Designing a nanobody against a mycobacterial carrier domain

A lone tryptophan stood out on the first helix of the target, the carrier domain of phthioceranic/hydroxyphthioceranic acid synthase from Mycobacterium bovis. The site around it combined helical leucines with an acidic loop.

Target sequence: DEWPARLRQLVAEQVSLILRRTVDPDRPLPEYGLDSLGALELRTRIETETGIRLAPKNVSATVRGLADHLYEQLAPDDAPAAALSSQ

Starting nanobody: EVQLQASGGGFVQPGGSLRLSCAASGATSGLNVAGWFRQAPGKEREFVSAILLAGFDLHYYADSVKGRFTISRDNSKNTVYLQMNSLRAEDTATYYCAWLRRTRYSGDLAYWGQGTQVTVSS

Backbone model:
Amino acid sequence: DEWPARLRQLVAEQVSLILRRTVDPDRPLPEYGLDSLGALELRTRIETETGIRLAPKNVSATVRGLADHLYEQLAPDDAPAAALSSQ
Amino acid sequence: EVQLQASGGGFVQPGGSLRLSCAASGATSGLNVAGWFRQAPGKEREFVSAILLAGFDLHYYADSVKGRFTISRDNSKNTVYLQMNSLRAEDTATYYCAWLRRTRYSGDLAYWGQGTQVTVSS
């Protein structure tokens, strides 16, 4: 499944631009010193790249957790057509 | 209000190609995913392909079309395309485009085109 891996790559790239280092995808970002300014920058970058507005708590997660959250928001769902035809 | 105009359908022999277009007009701000669905008579509508409209290049295909169909976008024209190669009889369907706001609450908002007929027949 290609989509989850690509989202993890996107998140990792944005995080490394902010923190200037590679991070363990399973270690919480605040443990690397991501402060509130860095968190705002990360949320802004992700919104630019995906169109998804993140809550502040989303960037207290790991790279993997954030990418999984984005996948849940973005991935097509095989849900019934009624969910896809609103408004 | 968003209006979608789908076009590019037609009749083609097996192994042939068609390119579908879906042009959006109106207030498209906030819509971040576009996609193609299809429905054959007597069958449920099924997912074909989707593409992220934001900065990151992300796209997805149903297994039945992977390797044969290619989705793309031209954001300057608010248009999404589906290049369909190596067409088969089972690809015969009405193809619908949709433009979606995928947010924290999946499926919140969707706009649908009227559909364009694709017929693959020897």

Residues were numbered sequentially along each chain, without an antibody numbering scheme. Nothing was measured experimentally: all structures and binding effects were computed predictions.

Initially, the binder's CDR2 loop lay against target W3, R6, L7, L10, E49 and T50, while CDR3 met target Q73 to A75. Each variant was compared with the reference, the best design up to that point.

Variant 1. R102W replaced a CDR3 arginine that rested on target L74 and hydrogen-bonded to the backbone of target A75. When it was assessed, the binder was predicted to underperform the reference. No reliable pose emerged. A rigid indole probably could not reproduce the reach of arginine toward that backbone, and R102 stayed.

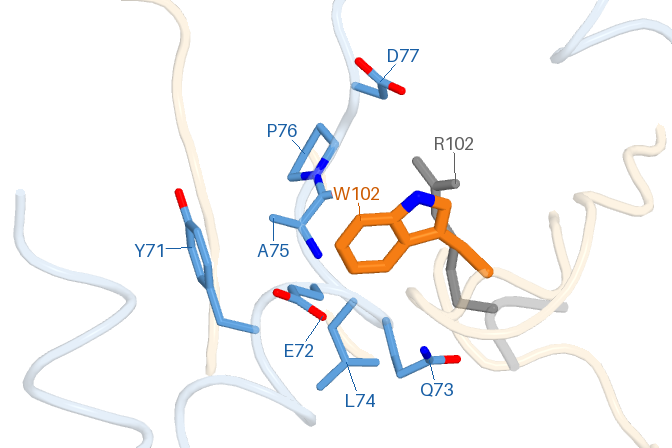
R102W laid onto the earlier pose near target Y71 to D77, with the old side chain gray, the new one orange and target residues blue. Each close-up shows one of several predicted models, with close polar atoms joined by dashes; the text goes by what most predictions agree on, which may be fewer bonds.

Variant 2. V33M lengthened a CDR1 side chain that only grazed target L74. By the model's reckoning, this variant was a stronger binder, and it became the reference. M33 brushed target W3 and L74, and binder T103 gained a hydrogen bond to target Q73. The extra hydrophobic reach may have helped, although such light contacts explained little.

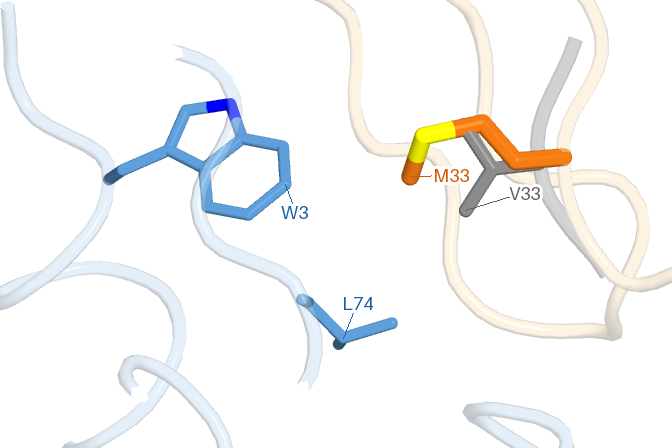
V33M beside target W3 and L74.

Variant 3. A54S+F56R changed two CDR2 residues. A54 had lain against target E49 and T50, while F56 had contacted target R6, L7, L10 and E49 and hydrogen-bonded to E49 through its backbone. Our model suggested that the pair severely hindered recognition of the target. The binder could not be placed with confidence, and both replacements were dropped. A positive charge among leucines and beside target R6 was a plausible cause, but the serine's effect was not isolated.

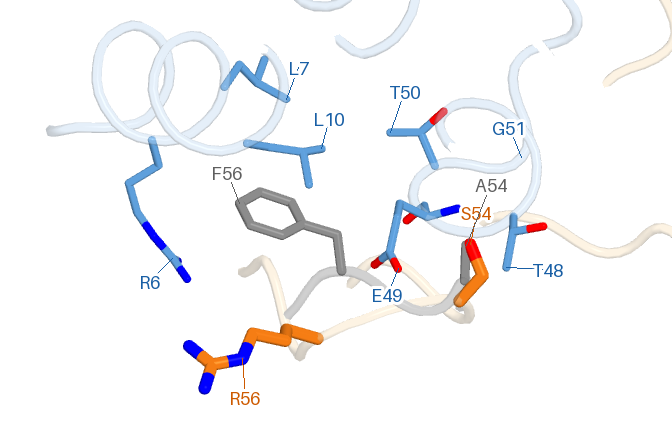
A54S+F56R laid onto the earlier pose, near target R6, L7, L10, E49 and T50.

Variant 4. F56Y+R102I added a hydroxyl to the ring facing target L7 and L10, and removed the arginine that touched target L74 and P80 and bonded to the A75 backbone. Modeling suggested that the binder lost much of its affinity, so the reference stood. No dependable pose was found. Burying a hydroxyl, losing a hydrogen-bond donor, or both could have been responsible.

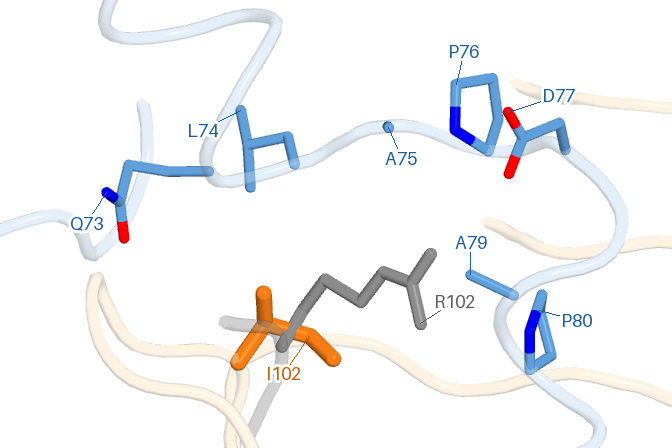
R102I laid onto the earlier pose, near target L74, A75 and P80.

Variant 5. L52S+F56L shrank two CDR2 side chains: L52, which sat on target T50 and L74, and F56, which reached the target's first helix. On assessment, the binder was predicted to fall far short of the reference, and the pair was discarded. Its pose was uncertain. Both replacements removed nonpolar surface, a likely cost that could not be divided between them.

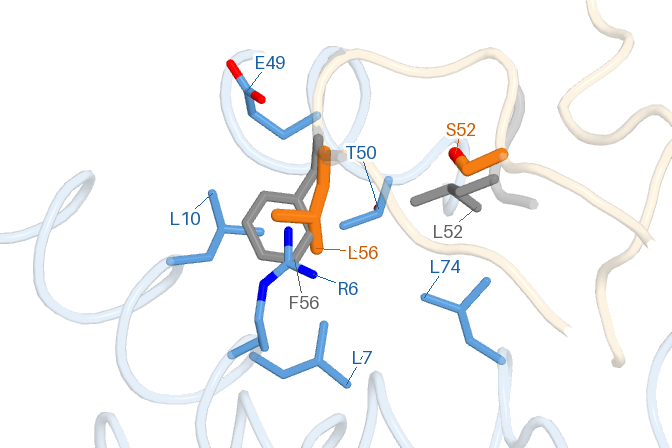
L52S+F56L among target R6, L7, L10, E49, T50 and L74.

Variant 6. L58M+R102K altered a CDR2 leucine lying against target W3 and R6, along with the CDR3 arginine contacting target L74, A75 and P80. By the model's reckoning, this was a far stronger binder, and it became the reference. In a shifted pose, M58 reached target W3, L7, Y71 and L74, while K102 kept only the L74 contact. Binder F56 and H59 also settled against target W3, although some hydrogen bonds were lost, including that from binder T103 to target Q73. Flexible methionine may have fitted better between the helices, but neither replacement was tested alone.

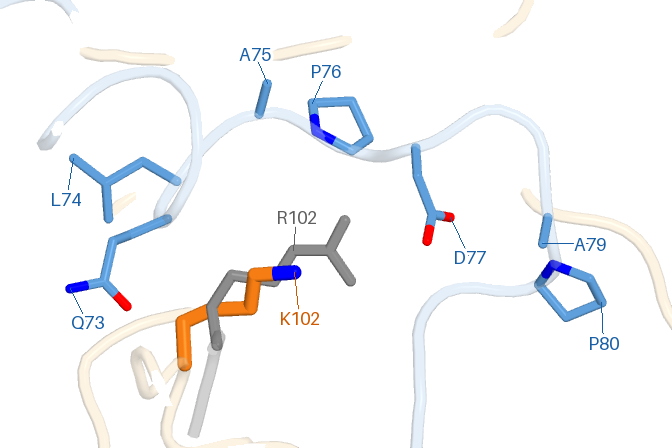
R102K beside target Q73 to D77, A79 and P80.

Variant 7. L52S, now by itself, replaced the leucine covering target T50 and L74. Our model suggested that it greatly hindered recognition, and L52 was retained. No trustworthy pose resulted. Small, polar serine presumably could not cover the threonine methyl group and the leucine, which might also have contributed to the result of variant 5.

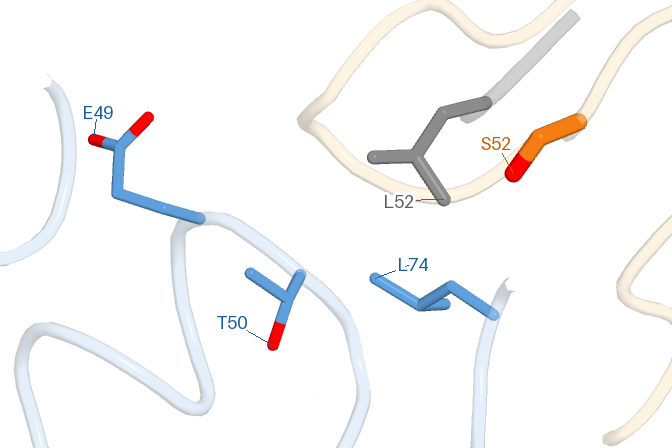
L52S near target E49, T50 and L74.

Variant 8. F56V removed the ring that now touched target W3, R6, L7, L10 and E49. Modeling suggested that the binder lost affinity heavily, and F56 stayed. V56 preserved the packing and backbone hydrogen bonds with target E49 but no longer reached the first helix. The pose moved, and binder M58 lost target Y71 and L74. Backbone bonding apparently could not make up for the missing ring.

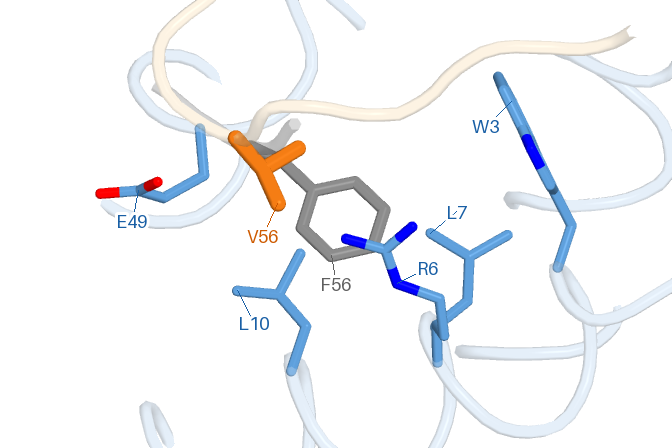
F56V among target W3, R6, L7, L10 and E49.

Variant 9. L100I changed the branching of a CDR3 residue with no persistent target contact. Once assessed, the binder was expected to perform like the reference, which was kept. I100 likewise made no lasting contact, consistent with a position outside the interface. New contacts from binder N32 to target G51 and binder R104 to the target R53 backbone brought no evident benefit.

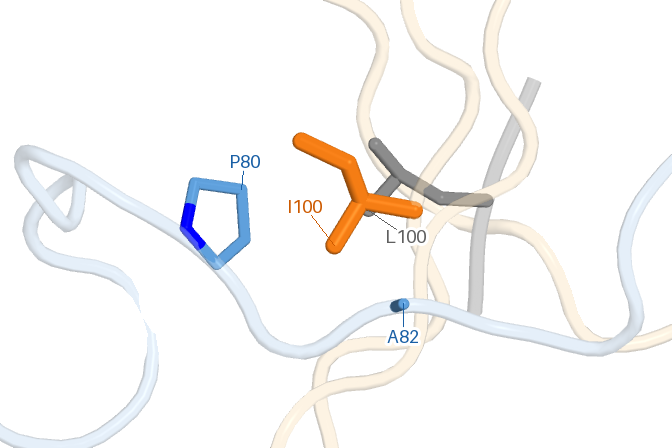
L100I with target P80 and A82.

Variant 10. Y111F removed the hydroxyl from a CDR3 tyrosine that just skimmed target S85. By the model's reckoning, the variant was about as good a binder as the reference, and it was not adopted. F111 had no stable contact, suggesting that this touch on the target's tail mattered little.

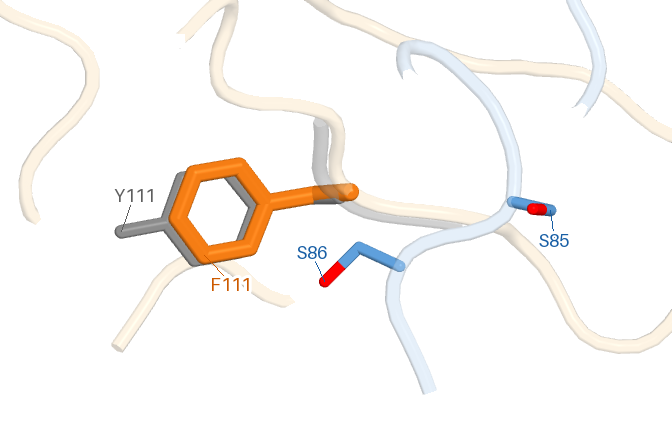
Y111F with target S85 and S86.

Variant 11. M33W+R104I enlarged the CDR1 residue grazing target L74 and replaced a CDR3 arginine hydrogen-bonded to target H69. Our model suggested that the pair enhanced recognition, making this the reference. The binder shifted, both new side chains met target P76, and the I104 backbone bonded to target D78. Binder K102 gained hydrogen bonds to the backbone of target Q73, A75 and D77, while some contacts with target E49 and T50 disappeared. Closer engagement of the acidic loop probably outweighed those losses, though neither replacement could be credited separately.

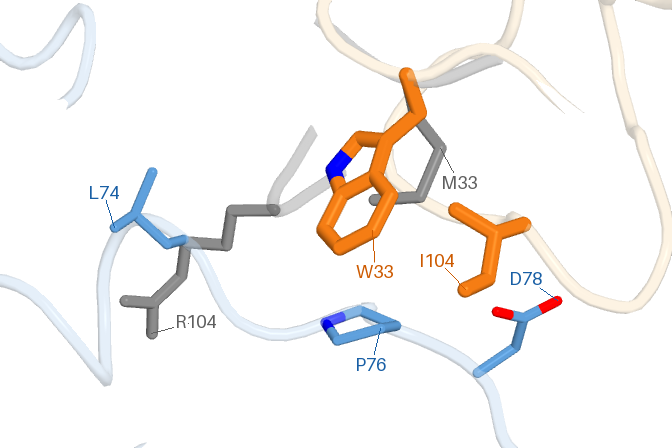
M33W+R104I near target L74, P76 and D78, with the old binder laid onto the new pose.

Variant 12. Y105W enlarged a CDR3 residue that lay along target P76, D78, A79 and P80 and bonded through its backbone to D78. Modeling suggested that the binder lost affinity, so Y105 remained. In an altered pose, W105 reached target A83 but lost D78, and binder K102 lost its salt bridge and other contacts with target D77. The larger ring seemed to disturb the hold on the acidic loop, despite regained CDR2 hydrogen bonds.

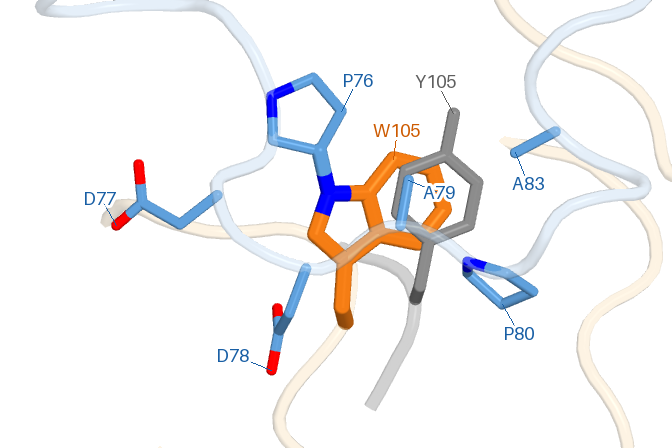
Y105W near target P76 to P80 and A83, with the old binder laid onto the new pose.

Variant 13. T103P+I104R replaced a CDR3 threonine touching target D78 and restored arginine where isoleucine had contacted target P76 and D78. When the pair was assessed, the binder was predicted to outperform the reference and took its place. P103 rested on target A75 and P76, while R104 kept the P76 contact and formed a salt bridge with target D78. Binder N32 and W33 gained hydrogen bonds to the backbones of target G51 and L74, respectively. Proline may have stiffened the loop while arginine supplied complementary charge, but their shares were unresolved.

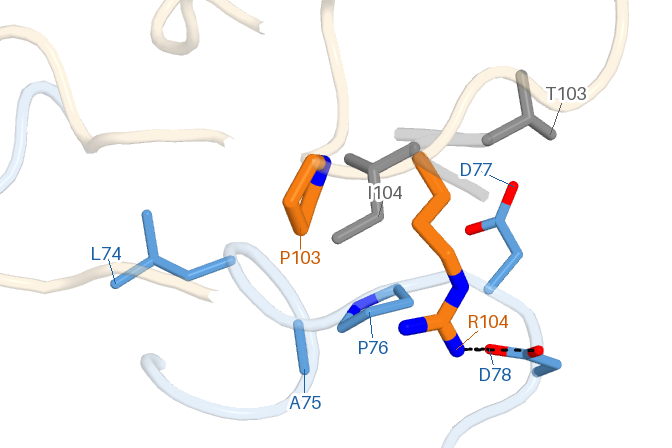
T103P+I104R beside target L74 to D78.

Variant 14. F56Y+P103I changed the ring set against target W3, R6, L7, L10 and E49, and the proline on target A75 and P76. By the model's reckoning, this was a much weaker binder, and it was set aside. No convincing pose was available to explain why. Both variants containing Y56 had fared badly, hinting that a hydroxyl was unwelcome there, although each carried a second replacement.

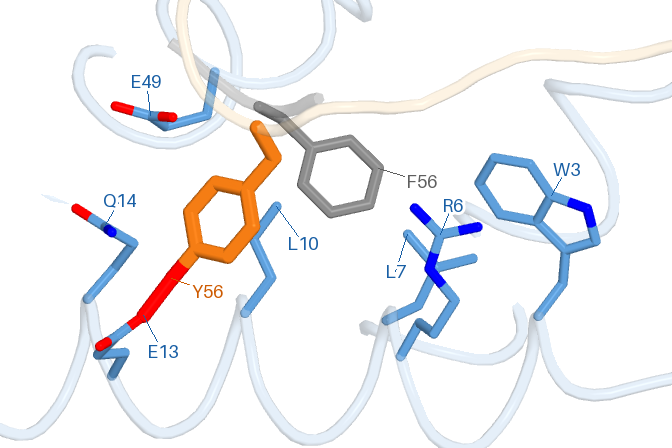
F56Y among target W3, R6, L7, L10 and E49.

Variant 15. D57L+R101H replaced a CDR2 aspartate lightly touching target W3 and R6, and a CDR3 arginine salt-bridged to target D77. Our model suggested that the pair left recognition essentially unchanged, and the reference was kept. L57 only brushed target W3, and H101 had no regular partner. Binder K102 also lost its salt bridge to target D77, but binder R104 formed one, perhaps compensating.

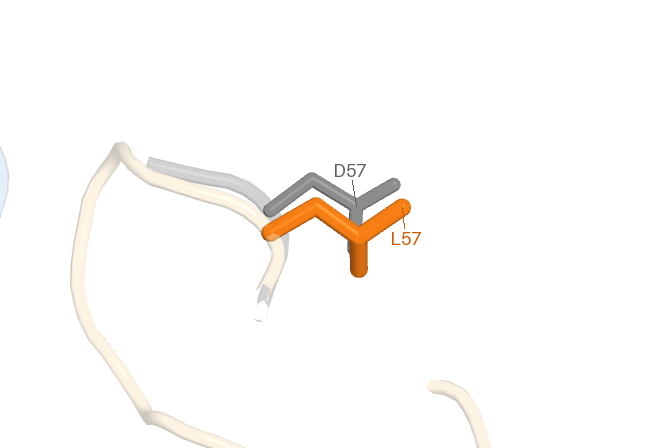
D57L, with no target residue close enough to be drawn.

Variant 16. W33V+K102R restored two starting residues. W33 had touched target L74 and bonded to its backbone, while K102 had bonded to the backbones of target E72, Q73 and A75 and paired with D77. Modeling suggested that the binder suffered a large loss of affinity, and the pair was rejected. The pose changed, V33 made no consistent contact, R102 bonded only to target Q73, and binder R101 lost its salt bridge. Tryptophan's bulk, lysine's compact charged tip, or both probably suited this helix end better.

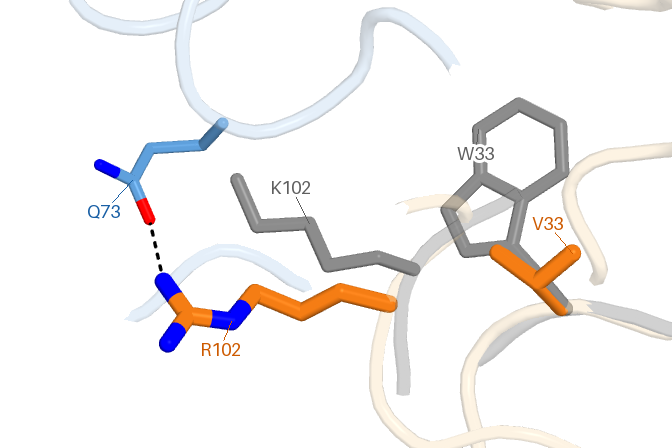
W33V+K102R near target Q73, with the old binder laid onto the new pose.

The best design was variant 13, which carried V33W+L58M+R102K+T103P relative to the start. It was predicted to bind far better than the starting nanobody, with a confidently modeled interface.

Final sequence: EVQLQASGGGFVQPGGSLRLSCAASGATSGLNWAGWFRQAPGKEREFVSAILLAGFDMHYYADSVKGRFTISRDNSKNTVYLQMNSLRAEDTATYYCAWLRKPRYSGDLAYWGQGTQVTVSS

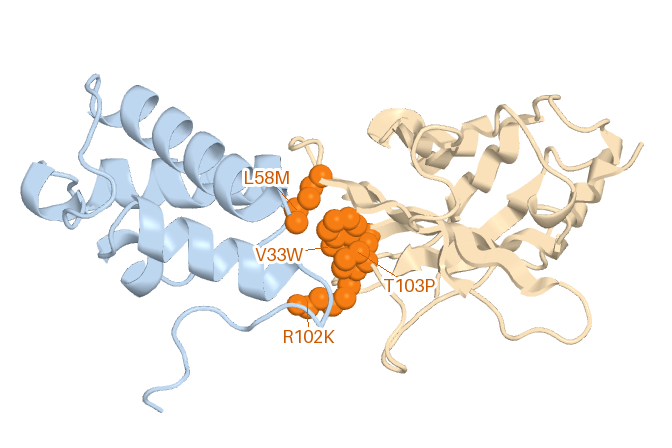
The whole final complex, with the target pale blue, the binder pale orange and side chains that differ from the start as orange spheres.

Overall, the predictions favored a hydrophobic CDR2 against the target's helices. Binder F56 supplied a nonpolar ring for target W3, L7 and L10, while L52 covered target T50 and L74. These two positions had the clearest support from single replacements. Flexible binder M58 reached target W3, Y71 and L74, and the backbone of binder G55 and F56 bonded to the helix end at target T48 and E49.

At the acidic loop and the helix preceding it, the predictions favored bulky binder W33 against target L74, compact P103 on target A75 and P76, and positive K102 and R104 facing target D77 and D78. These preferences, like that for M58, rested on paired replacements. The predictions argued against small side chains at binder positions 52 and 56, tryptophan at 102 or 105 and, less certainly, a charge or hydroxyl at 56.